Researcher: The target is a FAS1-like dehydratase domain-containing protein from Priestia.

Target sequence: MIDGKFSILITKQDVQEYANSVNEKEGIYFSEEDAKQHGFASIPLPPSMPFLFLKPKEVLFHGVVHRTQSFDYNQPLYIDTNYMCEYTFKEVKRRHGYIFYEQKLTIFSEKGNQVATCSSTLIKGERE

Starting nanobody, numbered sequentially along its chain: EVQLVESGGGLVQAGGSLRLFCAASGFKYPPPQIAWLRQAPGKRREWVADILLDGKAHYADSVKDRFTISRDNAKNTVSLQMNSLKPEDTAIYFCARPLFIVGPIEGVAEHLYDYWGQGTQVTVSS

The two are predicted to dock like this:
Amino acid sequence: MIDGKFSILITKQDVQEYANSVNEKEGIYFSEEDAKQHGFASIPLPPSMPFLFLKPKEVLFHGVVHRTQSFDYNQPLYIDTNYMCEYTFKEVKRRHGYIFYEQKLTIFSEKGNQVATCSSTLIKGERE
Amino acid sequence: EVQLVESGGGLVQAGGSLRLFCAASGFKYPPPQIAWLRQAPGKRREWVADILLDGKAHYADSVKDRFTISRDNAKNTVSLQMNSLKPEDTAIYFCARPLFIVGPIEGVAEHLYDYWGQGTQVTVSS
Repeated sequence: MIDGKFSILITKQDVQEYANSVNEKEGIYFSEEDAKQHGFASIPLPPSMPFLFLKPKEVLFHGVVHRTQSFDYNQPLYIDTNYMCEYTFKEVKRRHGYIFYEQKLTIFSEKGNQVATCSSTLIKGERE
Repeated sequence: EVQLVESGGGLVQAGGSLRLFCAASGFKYPPPQIAWLRQAPGKRREWVADILLDGKAHYADSVKDRFTISRDNAKNTVSLQMNSLKPEDTAIYFCARPLFIVGPIEGVAEHLYDYWGQGTQVTVSS
């Protein structure tokens, strides 16, 4: 069932590079003081950033189209914090000449509490 | 431009040794982590070992005690000493940089890496 397990640690620099790449300018992503003033424990990850942990490489999925993605948070993810991740990838159906895949990343704190879930649906033509 | 270049692959008899090298160039900062992954014929790429900038290293169970990863920060090189090689170690070996610092990996992990070398072939004959 679980196809991959790993831990991640995101730095302040990682968040700043991501925020700049998507033209995100909120001060909470650039200053721990600003983040704390807005009720965060430290600099949080931008909500869409975990998609980078799911993004498949072209080598694995020739002709795959990313169709949907979703994020479900129980709490924010923070910089300089170790999170344990469980990755799953499965074929869910075949319809009308397409194969449908689901990938899911479940993110846990070091204490084992589920913090977030990130999911996406992918499609690929059945023709080789 | 950012490059990772592997070298040191070749043909070796079972029980033998090889040392692989990964030269990193063009990075704005020294990579905080570099990994070796390998792809055997007909299989997915699998994680083999990684090393942090401070020299802390991690190994897949299948190579633990036989492979040693090390890094020379002055030369921006990472090496993989492979001892007691088995036919099962036959693969294309890639060095790679992850998007973010990643702990020890089990299973599928290719999507975690954003820079790859072109690979070096290691063939272990019986």

Modeller: Every structure and outcome here is computed, with nothing measured in a lab.

Researcher: In the first trial, does Gly107Asn + Val108Leu in the binder's CDR3 loop leave binding intact?

Modeller: No, predicted binding is greatly impaired. Val108 originally lies against target Asp3 and Tyr87, with a backbone hydrogen bond to Asp3, while Gly107 grazes Asp3 and Gly4. The variant has no reliable placement. Larger residues may distort this stretch, but neither mutation is isolated.

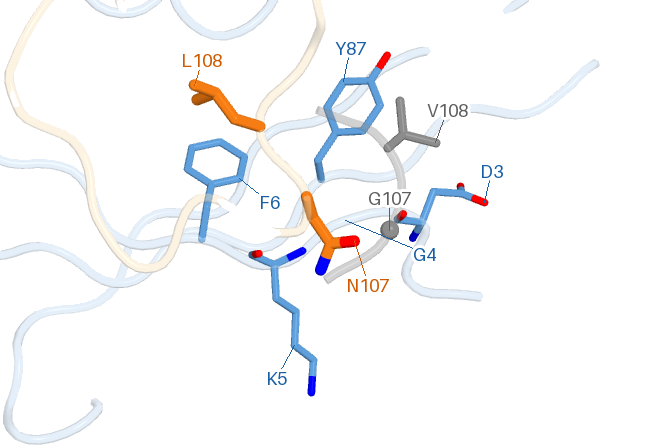
Gly107Asn + Val108Leu overlaid on the earlier pose near target Asp3, Gly4 and Tyr87, with old side chains gray, new ones orange and target residues blue. The close-ups each come from a single predicted structure, whose polar contacts are dashed; only those that persist from model to model count as bonds in the text.

Researcher: How does Ala109Pro + Glu110Asp + His111Gly affect complex formation?

Modeller: It is predicted to be strongly favoured, making this the best design so far. Ala109 had no lasting contact, whereas Pro109 rests on target Phe6 and Tyr87. Asp110 makes no stable contact, and Gly111 gives up histidine's contacts with target Phe53 and Tyr87. Binder Val108 leaves Asp3, while Ile105 gains target Lys5 and Phe6. Proline's rigid ring plausibly suits the aromatic patch, though the three mutations share the result.

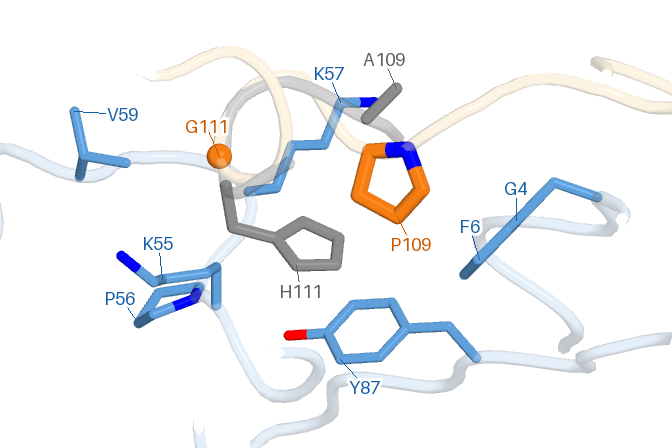
Ala109Pro + His111Gly near target Phe6, Lys55, Pro56 and Tyr87.

Researcher: After adding Phe100Ile + Ile101Phe + Ile105Gln to that design, how well does it bind?

Modeller: Probably far less well, and its placement is uncertain. Beforehand, Phe100 occupies a largely hydrophobic target patch including Ile8, Ile10, Met49 and Phe53, Ile101 lies on target Leu9, and Ile105 on Lys5, Phe6 and Met84. Altered shape or added polarity could spoil any of these fits.

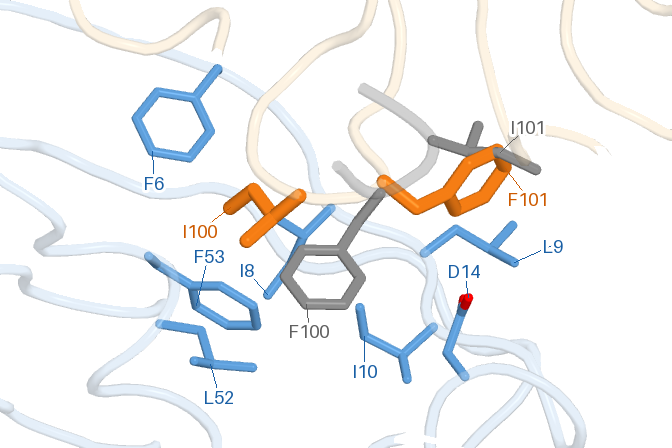
Phe100Ile + Ile101Phe near target Ile8, Leu9, Ile10 and Phe53.

Researcher: Would Leu99Lys + Ile105Asp disrupt binding?

Modeller: Yes, severe disruption is predicted, with no dependable complex. Leu99 only brushes target Asp14 and Leu52, but Ile105 sits against target Phe6 and Met84, where burying a charge would probably be costly. The lysine may also contribute.

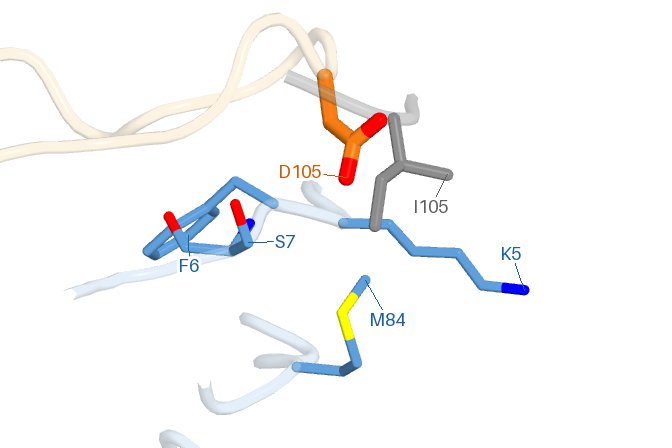
Ile105Asp near target Lys5, Phe6, Ser7 and Met84.

Researcher: Could Glu106Asp cost the binder some grip?

Modeller: Yes, the predicted grip loosens. Both residues lie against target Lys5 and hydrogen-bond to its backbone, so the contacts don't explain the loss. Perhaps the shorter acid reaches the lysine's charge less easily.

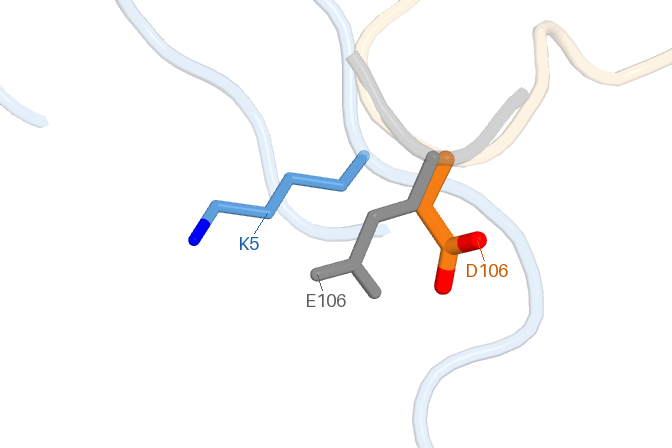
Glu106Asp beside target Lys5.

Researcher: Does Leu112Gln leave binding intact?

Modeller: No, predicted binding falls sharply, and the binder has no convincing position. Leu112 nestles against target Phe6 and Phe53, and a polar amide is probably a poor partner for those rings.

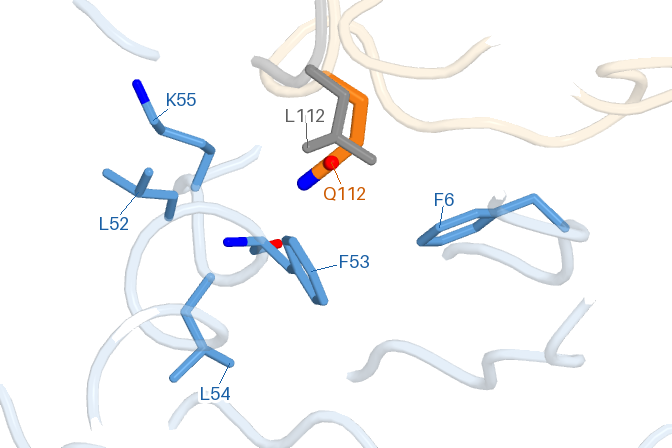
Leu112Gln overlaid on the earlier pose near target Phe6, Phe53 and Leu54.

Researcher: What does Pro32Lys + Gly103Thr do to complex formation?

Modeller: It is predicted to be favoured, and this becomes the best design so far. In CDR1, Pro32 had no persistent contact, while Lys32 reaches target Thr11 and forms a salt bridge with Asp14. Thr103 keeps the backbone pairing with target Ser7, though glycine's additional hydrogen bond there goes, as does binder Phe100's contact with Ile8. The charge pair is a plausible cause, but it is not tested alone.

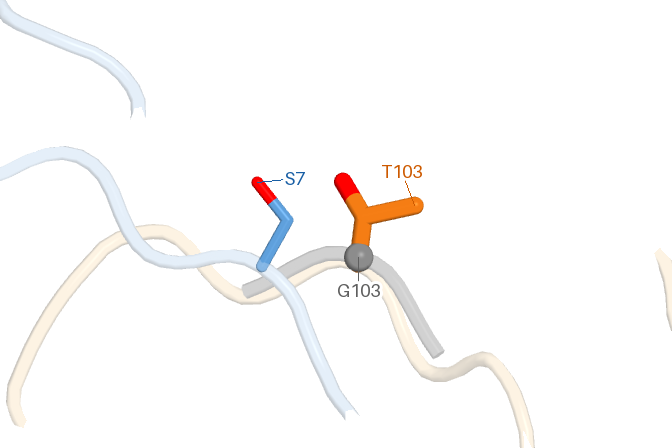
Gly103Thr beside target Ser7.

Researcher: After Asp54Asn + Ala57Pro + Leu99Ile, how well does the nanobody bind?

Modeller: Probably about as well as before, so these mutations are not kept. Binder positions 54 and 57, in CDR2, make no sustained contact in either version. Isoleucine at 99 meets target Leu52 just as leucine now does, preserving a hydrophobic pairing.

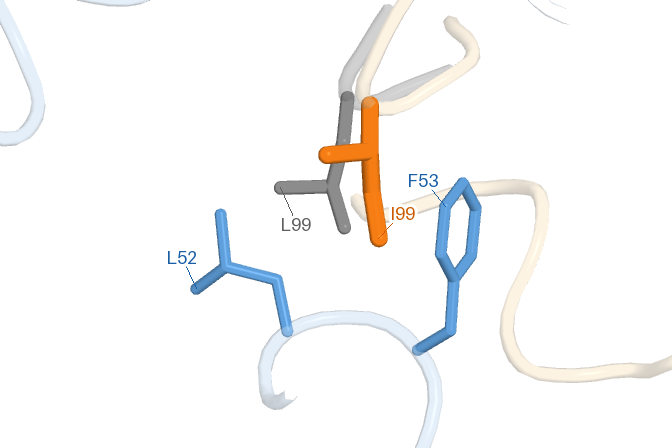
Leu99Ile near target Leu52 and Phe53.

Researcher: Would Asp110Arg + Gly111Lys disrupt binding?

Modeller: Yes, modelled binding is badly disrupted, leaving no trustworthy pose. Asp110 sits close to the similarly charged target Glu58, so reversing its charge might look helpful. However, Gly111 skims target Lys55 and Lys57. Added positive charge may repel them, or the loop may need glycine's flexibility.

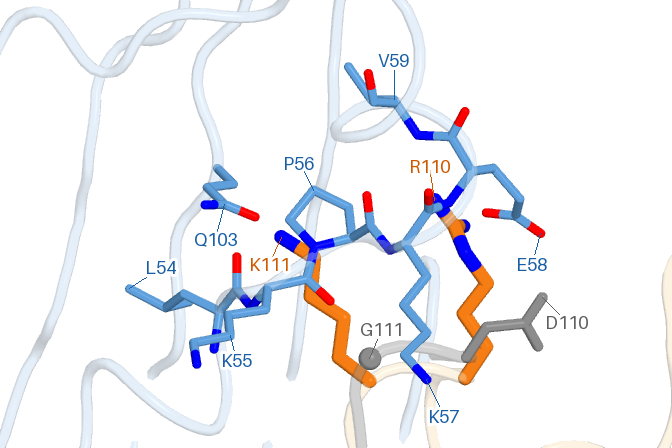
Asp110Arg + Gly111Lys overlaid on the earlier pose near target Lys55, Lys57 and Glu58.

Researcher: Could Ile105Tyr + Asp110Arg loosen the grip?

Modeller: Yes, the expected grip is much weaker, and the placement is unreliable. Tyrosine may be too bulky for Ile105's seat on target Phe6 and Met84. Arg110 also appeared in the previous trial's loss, so either mutation could be responsible.

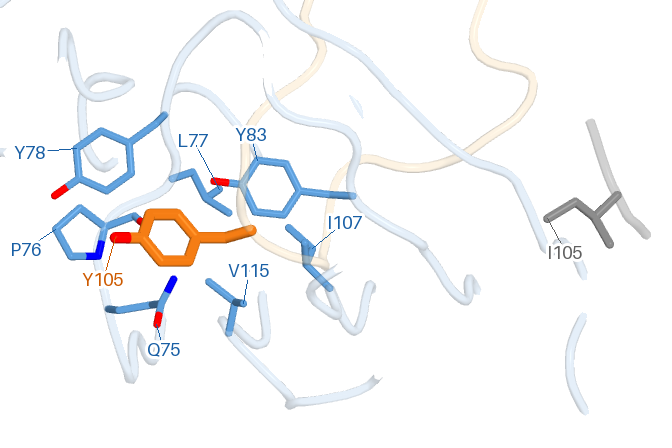
Ile105Tyr overlaid on the earlier pose, with target Gln75, Leu77, Tyr78 and Tyr83 among those drawn.

Researcher: Does Tyr29Phe + Leu112Val leave binding intact?

Modeller: Yes, predicted binding is essentially untouched, and the best design so far stands. Either ring at binder position 29 only grazes target Gln13 and Glu17. Val112 keeps target Phe6 but loses Phe53, while binder Arg44 and Pro109 gain target Met1 and Gly4, respectively. Position 112 seems to tolerate a smaller hydrophobic residue better than glutamine.

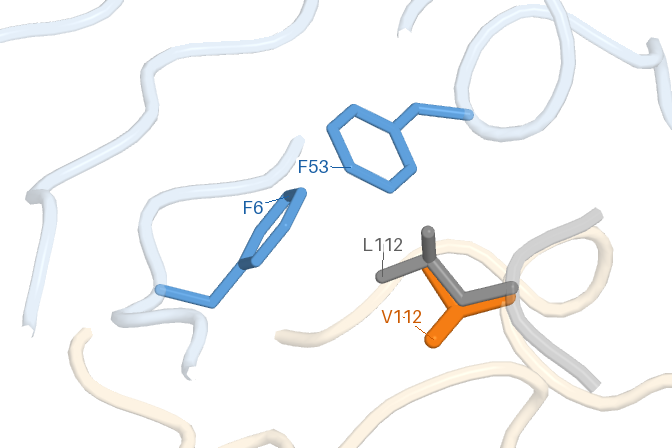
Leu112Val near target Phe6 and Phe53.

Researcher: Predict the effect of Phe100Tyr on complex formation.

Modeller: It is predicted to be favoured, so Tyr100 joins the best design so far. The ring keeps target Ile10, Asp14, Met49 and Phe53, and trades Leu52 for Ile8. Binder Val102 also gains Ile8, and Leu99 gains target Leu54 and Lys55, while binder Gly107 and Leu112 lose Lys5 and Phe53, respectively. The hydroxyl shows no hydrogen bond to the target, so the benefit may come from reseating the loop.

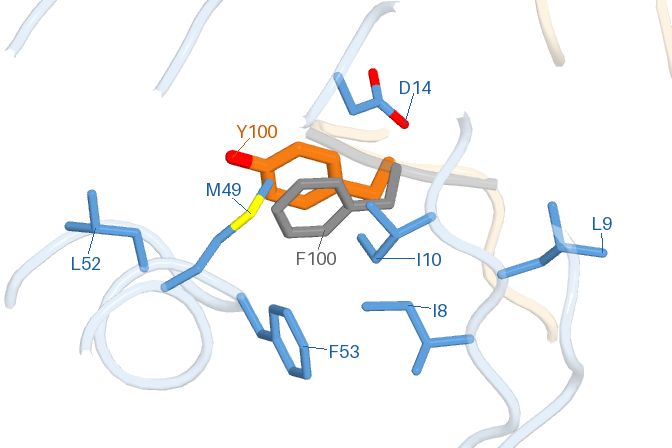
Phe100Tyr among target Ile8, Ile10, Asp14, Met49 and Phe53.

Researcher: After Tyr100Val + Glu106Ser, how well does it bind?

Modeller: Probably less well. Val100 stays in the patch but no longer reaches target Met49. Ser106 retains the backbone bond to target Lys5, without the packing and salt bridge that Glu106 now makes. Both side chains may be too short, though their effects are not separated.

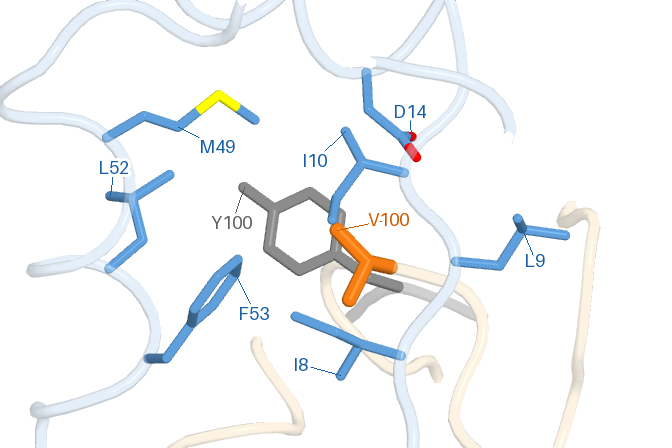
Tyr100Val among target Ile8, Ile10, Met49 and Phe53.

Researcher: Would Ile105Pro + Val108Thr disrupt binding?

Modeller: Yes, a large loss is predicted. Pro105 loses isoleucine's backbone bond to target Lys5 and its packing on Lys5, Phe6, Ser7 and Met84. Binder position 108 touches only lightly either way. Proline, lacking a backbone NH for pairing with a strand, is the likelier cause.

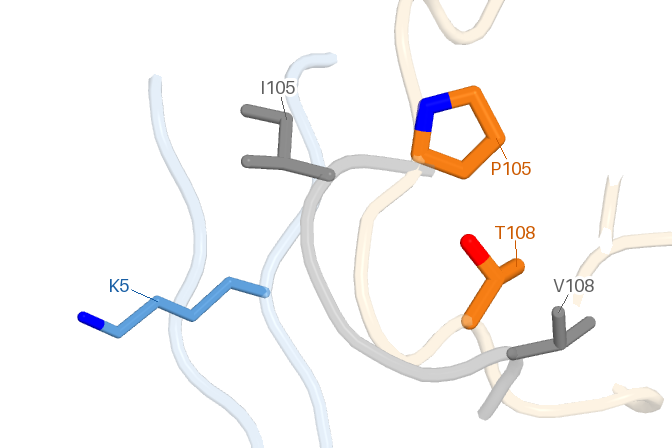
Ile105Pro + Val108Thr near target Lys5, with the old binder overlaid on the new pose.

Researcher: Could Tyr29Thr + Pro109Ala cost some grip?

Modeller: Yes, the computed grip loosens. Ala109 loses proline's contacts with target Gly4, Phe6 and Tyr87, merely brushing Leu54, and Thr29 drops a faint contact with target Gln13. Binder Glu106's salt bridge also goes. This supports a role for Pro109 without isolating it.

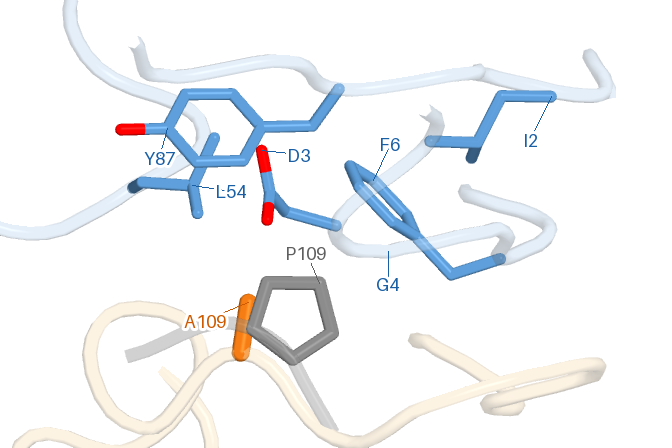
Pro109Ala near target Gly4, Phe6, Leu54 and Tyr87.

Researcher: Does Thr103Ser + Leu112His leave binding intact?

Modeller: No, predicted binding is greatly impaired. Ser103 keeps the backbone bond to target Ser7. His112 keeps target Phe6 and exchanges Leu54 for Phe53, even hydrogen-bonding to its backbone, but binder Glu106 loses its salt bridge. Contacts are both gained and lost, and don't readily explain so large a drop. Polarity at 112 may be costly, as glutamine suggested.

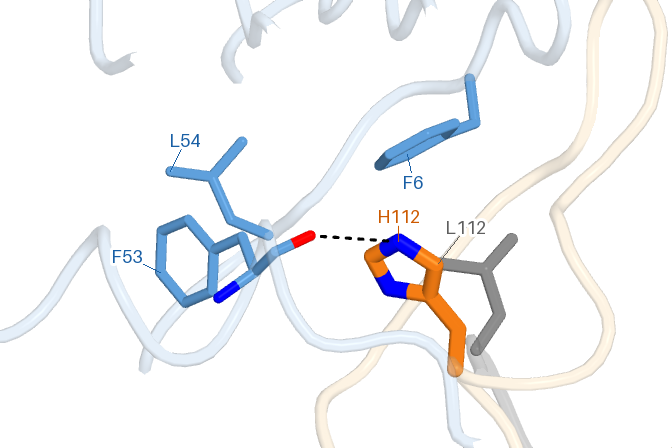
Leu112His near target Phe6, Phe53 and Leu54.

Researcher: How does Tyr100Phe + Gly111Asn affect complex formation?

Modeller: It is predicted to be disfavoured. Phe100 trades target Ile8 back for Leu52, undoing an earlier improvement. Asn111 replaces glycine's backbone bond to target Lys55 with hydrogen bonds to Phe53 and Tyr87. The reversion could account for the loss, leaving asparagine's own effect unclear.

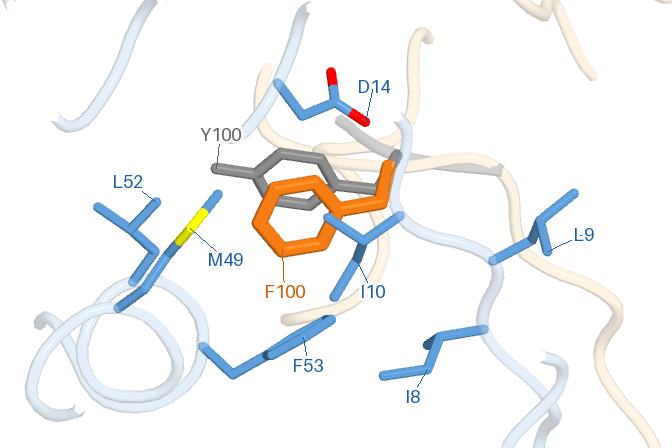
Tyr100Phe among target Ile8, Ile10, Leu52 and Phe53.

Researcher: Which design is best overall?

Modeller: The one carrying Pro32Lys + Phe100Tyr + Gly103Thr + Ala109Pro + Glu110Asp + His111Gly. It has a confidently modelled interface and is predicted to bind far better than the start.

Final sequence: EVQLVESGGGLVQAGGSLRLFCAASGFKYPPKQIAWLRQAPGKRREWVADILLDGKAHYADSVKDRFTISRDNAKNTVSLQMNSLKPEDTAIYFCARPLYIVTPIEGVPDGLYDYWGQGTQVTVSS

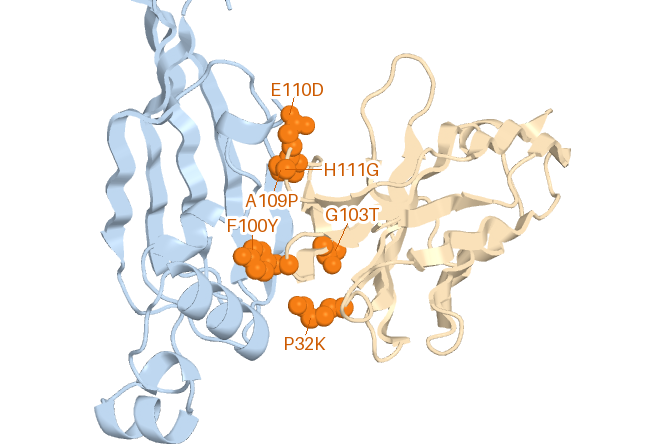
The whole final complex, with the target pale blue, the binder pale orange and side chains that differ from the start as orange spheres.

Researcher: What does this target want from a binder?

Modeller: The predictions favour a CDR3 running alongside the target's N-terminal strand, with binder positions 101, 103, 105 and 106 pairing through their backbones with target Leu9, Ser7 and Lys5. They favour an aromatic at 100, preferably tyrosine, against target Ile10, Met49 and Phe53. Around target Phe6, they prefer isoleucine at 105, proline at 109, and leucine or valine at 112. Binder Lys32 and Glu106 complement the charges of target Asp14 and Lys5, and glycine appears to suit 111.

They argue against polar residues at 112 and a shorter side chain at 106. On evidence from combined mutations only, they also suggest avoiding polar, bulky or proline replacements at 105, larger residues at 107 and 108, and positive charges at 110 and 111.